Editing a minibinder against a Campylobacterales sugar transferase

A tryptophan on a loop, next door to a tyrosine, is the landmark of this site on a sugar transferase from Campylobacterales. A 64-residue minibinder lies across the site with two helices. Every structure and outcome here comes from prediction, and no affinity has been measured.

The target, possibly one domain of the protein: MKKDKIQIAEHILQNCYWGNTTMTPGFIIEHINDKDFARTIFSAIFQNSLTMFEDLKIIDNEEWIKEFIISQNQRLGYHKRFYYEERLDELIAHYGIKDVGKRREVYPVI

The starting binder: MIEFTPEEEERFFELLLEIAEELAFEAAEPGQSDQTRKALRQAFATAAELFIQAILKREEREAQ

The predicted pose of the binder on its target:
């Protein structure tokens, strides 16, 4: 399903931030071309979105999305939940990423 | 002065992302109470707000 950028931004605010921020849809559109802002939006989508591939369309630069996936993969070992590993595998397959590197190992605290 | 080097700023952004990830993870724990989940989701949004303020401050600095 295809949505315009305003509709996508509204969905992100409702479903990834639960309306708990001062951001507006327009604020997201205005700043999404700042790479660090896009990274925080990607992270919120990855953590919380039930429709992450549709929401990721807010980020036009596919090379940024691939970079964010690789970075997330390196941090994933902290979160042992099957759900996060499966979501990341879906992203890797969807964007055709060939060299994702190793995931960070989870170390038990003694 | 409270100014970060570019490397320190990148580390700050990484820490905020990690904190937000931790909060989202805790909010999703099975058996988490509704009140605690709502509080964790609010904290997640607060971490996002701090990230936004850091970005806006950088934009202000670079506009000079």
């Amino acid at each position: 399903m295809k949505k315009d950028k305003i509709q996508i931004a509204e969905h992100i605010l409702q479903n990834c931030y639960w309306g708990n921020t001062t951001m507006t849809p327009g604020f997201i559109i205005e700043h999404i071309n700042d790479k660090d802002f896009a990274r925080t939006i990607f992270s919120a989508i990855f953590q919380n979105s039930l429709t992450m591939f549709e929401d990721l369309k807010i980020i036009d630069n596919e090379e940024w999305i691939k970079e964010f996936i690789i970075s997330q993969n390196q941090r994933l070992g902290y979160h042992k939940r099957f759900y996060y590993e499966e979501r990341l595998d879906e992203l890797i397959a969807h964007y055709g990423i060939k060299d994702v590197g190793k995931r960070r190992e989870v170390y038990p605290v003694i | 002065m409270i100014e970060f080097t570019p490397e320190e700023e990148e580390r700050f952004f990484e820490l905020l992302l990690e904190i937000a990830e931790e909060l989202a993870f805790e909010a999703a724990e099975p058996g988490q109470s509704d009140q605690t989940r709502k509080a964790l989701r609010q904290a997640f949004a607060t971490a996002a707000e701090l990230f936004i303020q850091a970005i806006l401050k950088r934009e202000e600095r670079e506009a000079q």

Each candidate is made by editing the template, meaning the best binder so far, and is compared with it. Edits carry forward only when a candidate becomes the template.

What is the expected outcome of Ala48Met, where the binder's second helix rests on target Tyr17? Binding is likely comparable, so the template stands. Methionine touches the same tyrosine, and its extra length finds no new partner.

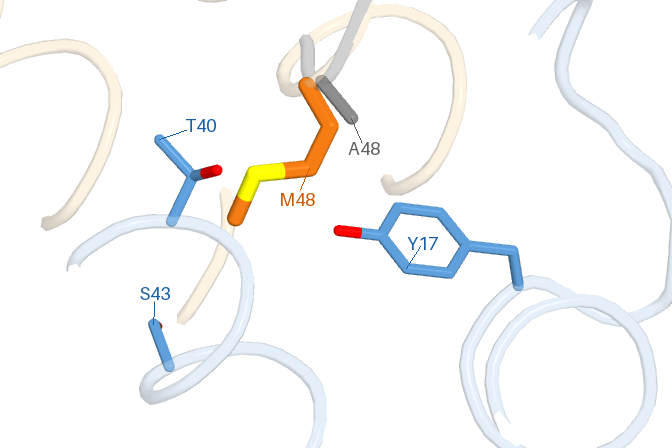
Ala48Met is shown with the old side chain gray, the new one orange, and target Tyr17, Thr40 and Ser43 blue. Each close-up shows one of several predicted models, with close polar atoms joined by dashes; the text goes by what most predictions agree on, which may be fewer bonds.

Binder Arg41 lies against target Trp18. Would Arg41Glu outcompete the template? No, it is predicted to lose. No reliable bound arrangement emerges, perhaps because a short, negative side chain suits the indole ring less well than a long, positive one.

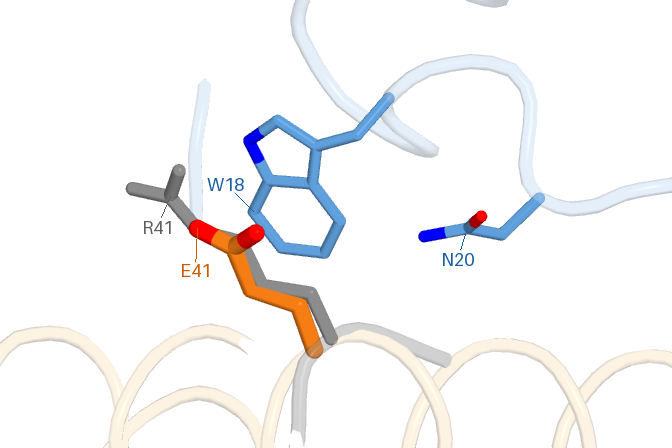
Arg41Glu is shown with target Trp18 and Asn20.

Binder Glu49 hydrogen bonds to the backbone and side chain of target Thr22. Is Glu49Tyr expected to bind worse? Yes, worse. Its placement becomes uncertain, and a bulky phenol probably cannot reproduce the carboxylate's bonds to this loop.

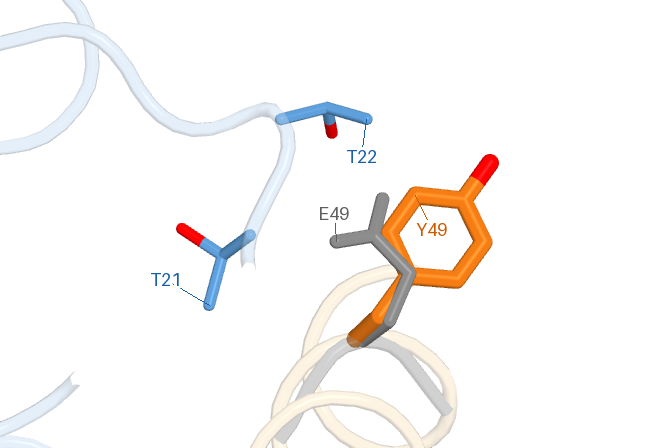
Glu49Tyr is overlaid on the template's pose beside target Thr21 and Thr22.

On the first helix, binder Glu21 touches target Gln47, hydrogen bonds to Gln72 and forms a salt bridge with Arg75. Does Glu21Trp retain less predicted affinity? Yes, it retains less. The complex is poorly defined, plausibly because tryptophan brings bulk to a polar patch and removes the charge pairing.

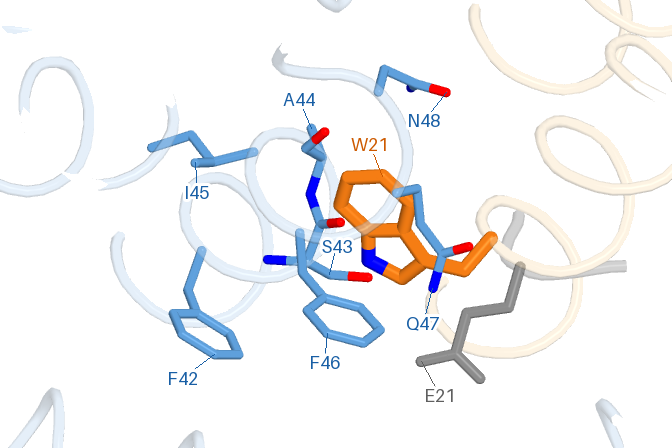
Glu21Trp is overlaid on the template's pose near target Ser43, Gln47 and Asn48.

Is Ala24Tyr, which replaces a methyl group nestled against target Gln47, likely to hurt the interaction? Yes, it is predicted to hurt. The binder finds no convincing seat, and the ring may be too large here.

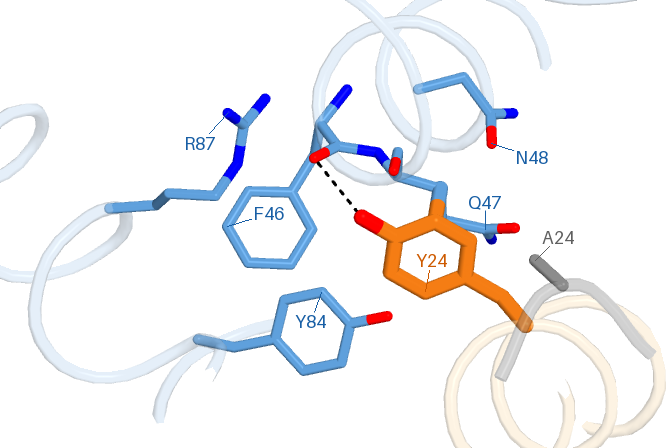
Ala24Tyr is shown with target Gln47, Asn48 and Tyr84.

What would you anticipate from Arg41Lys + Phe51Val + Ile52Ala + Glu59Met? In order, the old residues meet target Trp18, Asp36 and Thr40, Met23 and Phe27, and His31. The prediction is a decline, with no dependable contacts to inspect. Thinner packing along the second helix could be responsible, but no edit can be singled out.

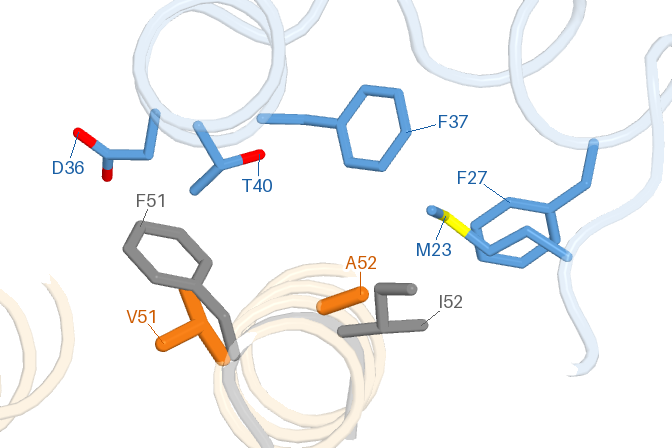
Ile52Ala and Phe51Val are shown with target Met23, Phe27, Asp36 and Thr40.

Back at the binder alanine facing target Tyr17, what is expected of Ala48Phe? Binding is likely impaired, and the modelled placement is unreliable. Since methionine is tolerated, the trouble may be the ring's rigid shape more than added size alone.

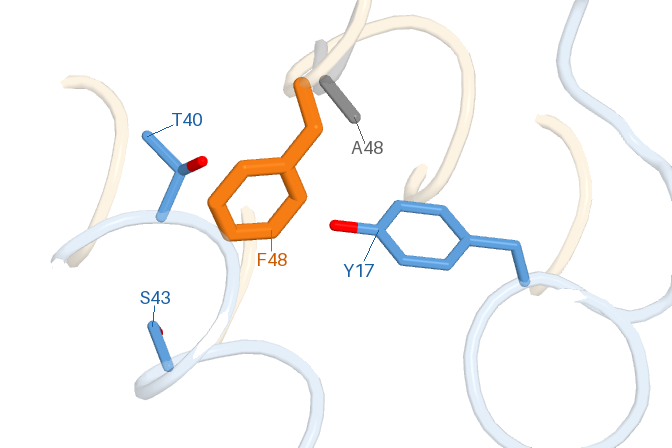
Ala48Phe is shown with target Tyr17, Thr40 and Ser43.

Would Glu10Arg + Arg11His + Ala45Lys + Glu59Arg outcompete the template? Binder Glu10 and Arg11 have no steady partners, while Ala45 touches target Asn20 and Glu59 bonds to target His31 near Asp34. No, the candidate is predicted to lose. It has no settled position on the target, leaving the cause unresolved.

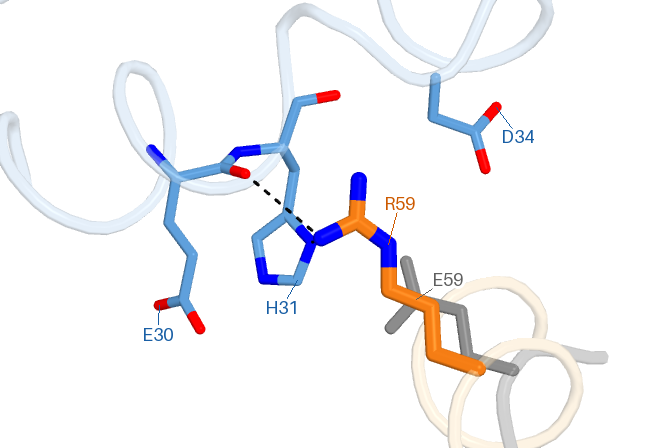
Glu59Arg is shown with target Glu30, His31 and Asp34.

Binder Leu56 leans on target Phe27. Is Leu56Arg going to bind worse? No, it is predicted to bind better and becomes the template. Arginine keeps the ring contact, and its charge may suit both the aromatic face and the acidic residues nearby. Elsewhere, binder Glu21 switches its hydrogen bond from target Gln72 to Ser43.

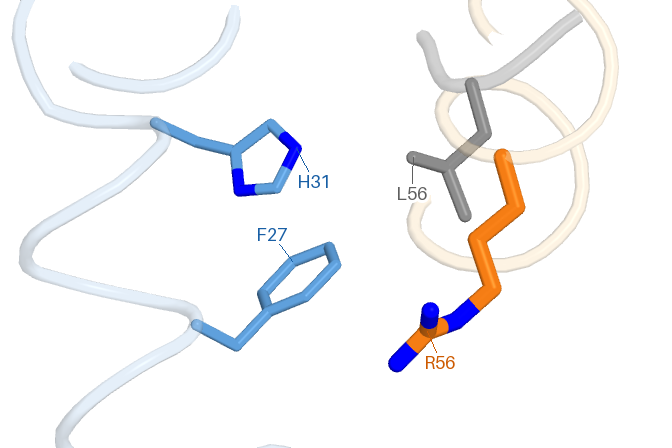
Leu56Arg is shown with target Phe27 and His31.

Binder Phe25 sits among target His79, Arg81 and Tyr84. Does Phe25Tyr retain less affinity? No, it holds more in the prediction, and the edit is kept. Tyrosine preserves that packing, reaches target Lys80 and hydrogen bonds to the backbone of His79. The hydroxyl probably helps anchor the ring against this loop.

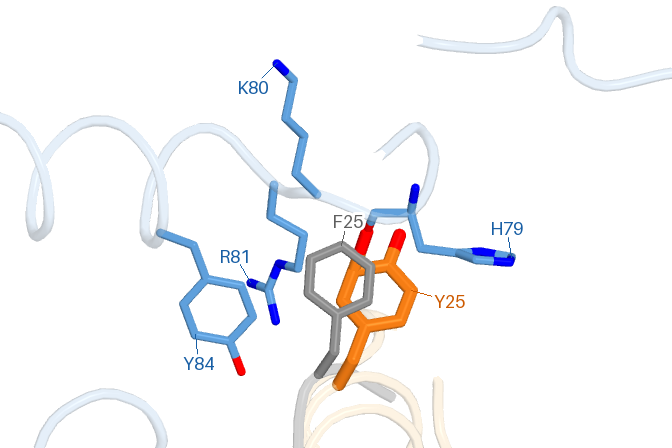
Phe25Tyr is shown with target His79, Lys80, Arg81 and Tyr84.

Is Phe13Ile, where the first helix touches target Asp36, likely to hurt? Yes, predicted binding suffers badly, and the binder can no longer be placed with confidence. The modest original contact does not explain so large a loss.

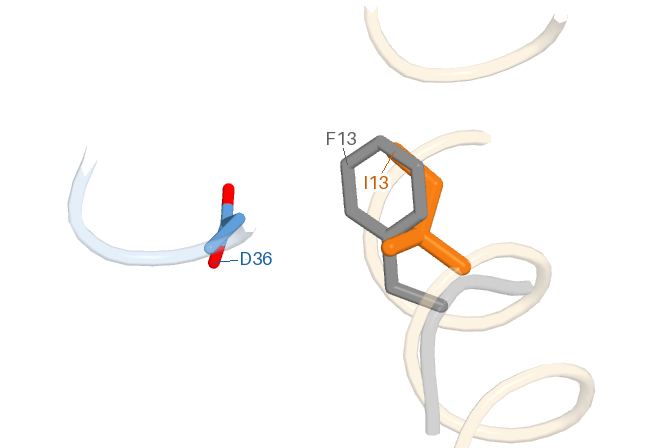
Phe13Ile is overlaid on the template's pose beside target Asp36.

If you tried Phe13Arg + Arg41Glu + Phe44Ala + Arg56Leu, what would you anticipate? Binder Phe13, Arg41 and Arg56 meet target Asp36, Trp18 and Phe27 respectively, and binder Phe44 lies against target Tyr17, Trp18 and Ala44. A steep decline is predicted, with no clear bound structure. The set repeats an unfavorable edit, reverses a favorable one and strips out aromatic packing, so several causes are plausible.

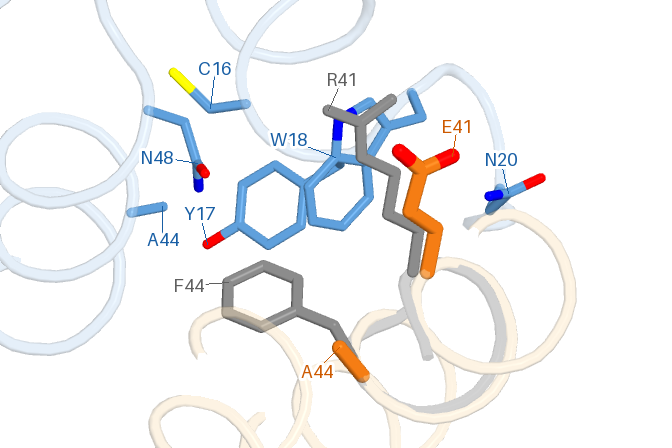
Phe44Ala and Arg41Glu are shown with target Tyr17, Trp18, Asn20 and Ala44.

In the template, Glu49 touches target Thr21 and hydrogen bonds to Thr22. How is Glu49Asp expected to compare? Binding is likely improved, and this becomes the template. Aspartate keeps the same contacts, while binder Glu29 gains a salt bridge and Tyr25 a backbone hydrogen bond, both with target Arg81. The shorter acid may let the whole binder settle more favorably.

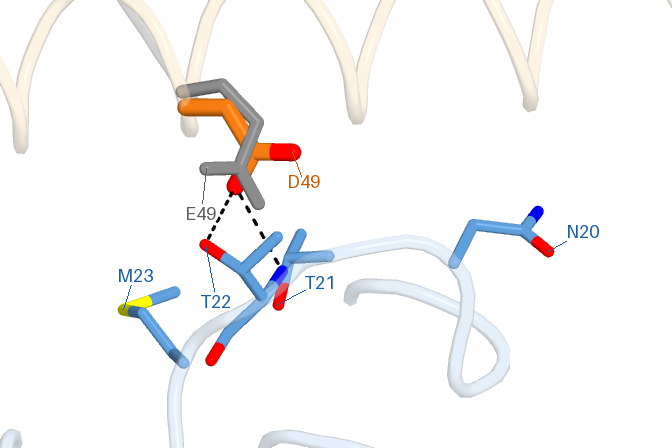
Glu49Asp is shown with target Asn20, Thr21, Thr22 and Met23.

Would Tyr25Arg + Arg41Glu + Glu59Arg outcompete the template? The tyrosine contacts target His79, Arg81 and Tyr84, the arginine Trp18, and the glutamate His31. No, it is predicted to lose by a wide margin, with no trustworthy placement. Arg41Glu is already suspect, although its share cannot be separated from the others.

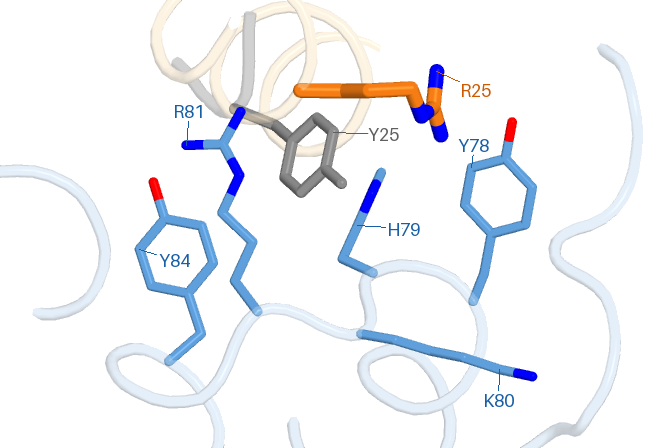
Tyr25Arg is overlaid on the template's pose near target His79, Arg81 and Tyr84.

Binder Ala24 still rests on target Gln47. Does Ala24Glu retain less predicted affinity? Yes, far less. Glutamate reaches target Trp18, Gln47 and Asn48 without hydrogen bonding to them. Binder Glu22 and Tyr25 lose their contacts with target His79, and Tyr25 its backbone bond to Arg81. An unpaired charge in this spot may be unsettling the first helix.

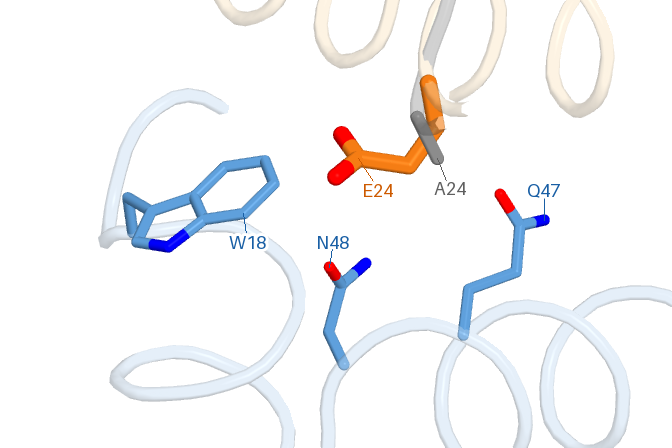
Ala24Glu is shown with target Trp18, Gln47 and Asn48.

Is Ala24Glu + Ala28Arg + Phe44Arg + Ala48Ile likely to hurt? Binder Ala24 touches target Gln47, the backbone of Ala28 bonds to target Arg81, Phe44 covers target Tyr17, Trp18 and Ala44, and Ala48 meets that same tyrosine. No, it is predicted to help greatly, and all four edits enter the template.

Binder Glu24 now hydrogen bonds to target Asn48, and Arg28 to target Asn48, Tyr84 and the Gln47 backbone. Binder Arg44 bonds to the backbone of target Cys16 while lying on Tyr17, and Ile48 touches target Tyr17 and Thr21. The new arginines may balance the glutamate that fares so poorly alone, but the gain belongs to the set.

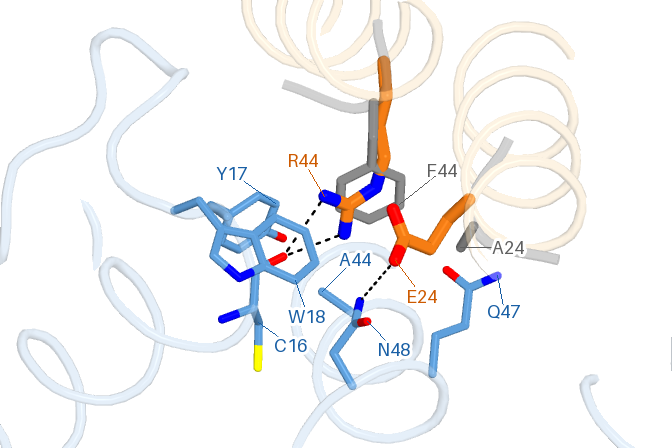
Phe44Arg and Ala24Glu are shown with target Cys16, Tyr17, Trp18, Gln47 and Asn48.

What would you anticipate from Phe13Ile + Ile52Ala + Lys57Arg? Binder Phe13 now only grazes target Asp36, Ile52 rests on target Met23 and Phe27, and Lys57 has no lasting contact. An improvement is predicted, and the edits carry forward. Binder Ile13 sits against target Asp36, Ala52 keeps target Phe27, and Arg57 remains unpartnered, while Ile48 picks up target Met23 and Arg28 target Tyr83. Phe13Ile is harmful alone in an earlier template, so its effect appears to depend on the surrounding sequence.

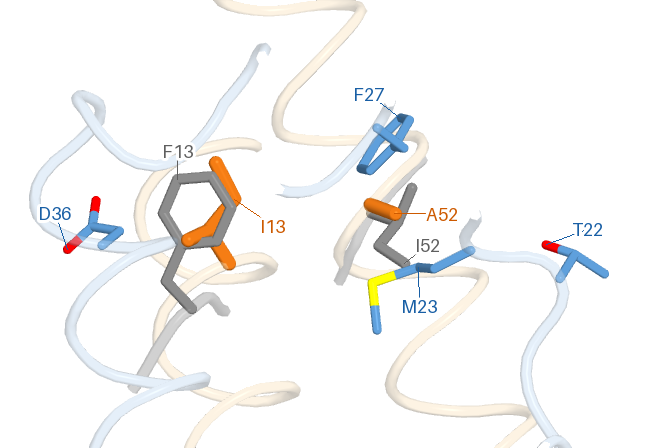
Ile52Ala and Phe13Ile are shown with target Met23, Phe27 and Asp36.

What is the expected outcome of Glu10Arg + Arg44Asn + Arg58Lys? Binder Glu10 sits near the like charge of target Asp36, Arg44 engages target Cys16 and Tyr17, and Arg58 forms salt bridges with target Asp34 and Asp36. Predicted binding is severely impaired, and the template stands. With no well-defined complex, one can only suspect that losing the arginines' reach and hydrogen bonding outweighs any relief of repulsion.

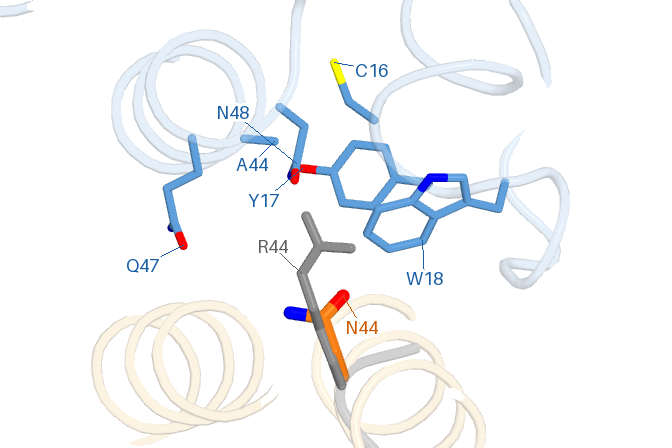
Arg44Asn is shown with target Cys16, Tyr17 and Trp18.

Which design comes out best? It carries Phe13Ile + Ala24Glu + Phe25Tyr + Ala28Arg + Phe44Arg + Ala48Ile + Glu49Asp + Ile52Ala + Leu56Arg + Lys57Arg. Its interface is modelled with confidence, and it is predicted to bind far better than the starting binder.

Its sequence: MIEFTPEEEERFIELLLEIAEELEYEAREPGQSDQTRKALRQARATAIDLFAQAIRRREEREAQ

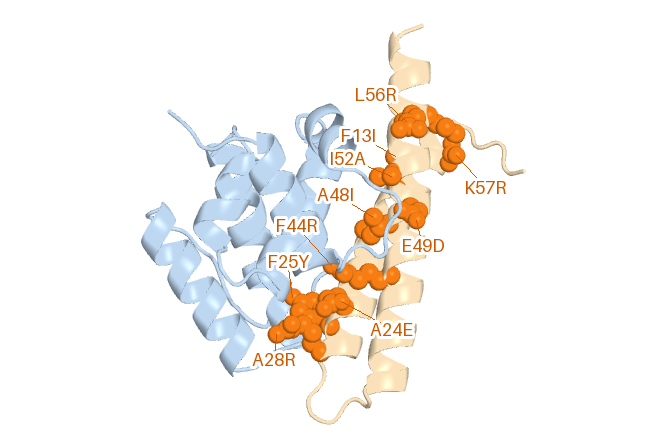
The final complex shows the target in pale blue and the binder in pale orange, with side chains that differ from the start as orange spheres.

What, then, does this target want from a binder? On the first helix, the predictions favor an acid at position 21 for target Arg75 and a tyrosine at 25 for target His79 and Tyr84. They also favor binder Glu24 and Arg28 bonding around target Asn48, when introduced together with Arg44 and Ile48 against target Tyr17.

Elsewhere on the second helix, they favor arginine at 41 and 56 against target Trp18 and Phe27, and a short acid at 49 for target Thr22. The best design also keeps Phe51 on target Phe37 and Thr40, Arg58 paired with target Asp34 and Asp36, and Glu59 bonded to target His31, though none is tested alone.

The predictions disfavor tryptophan at binder position 21, tyrosine at 24 or 49, phenylalanine at 48 and glutamate at 41. Ala24Glu and Phe13Ile are best judged in company, since each lowers predicted binding alone yet belongs to a combination that raises it.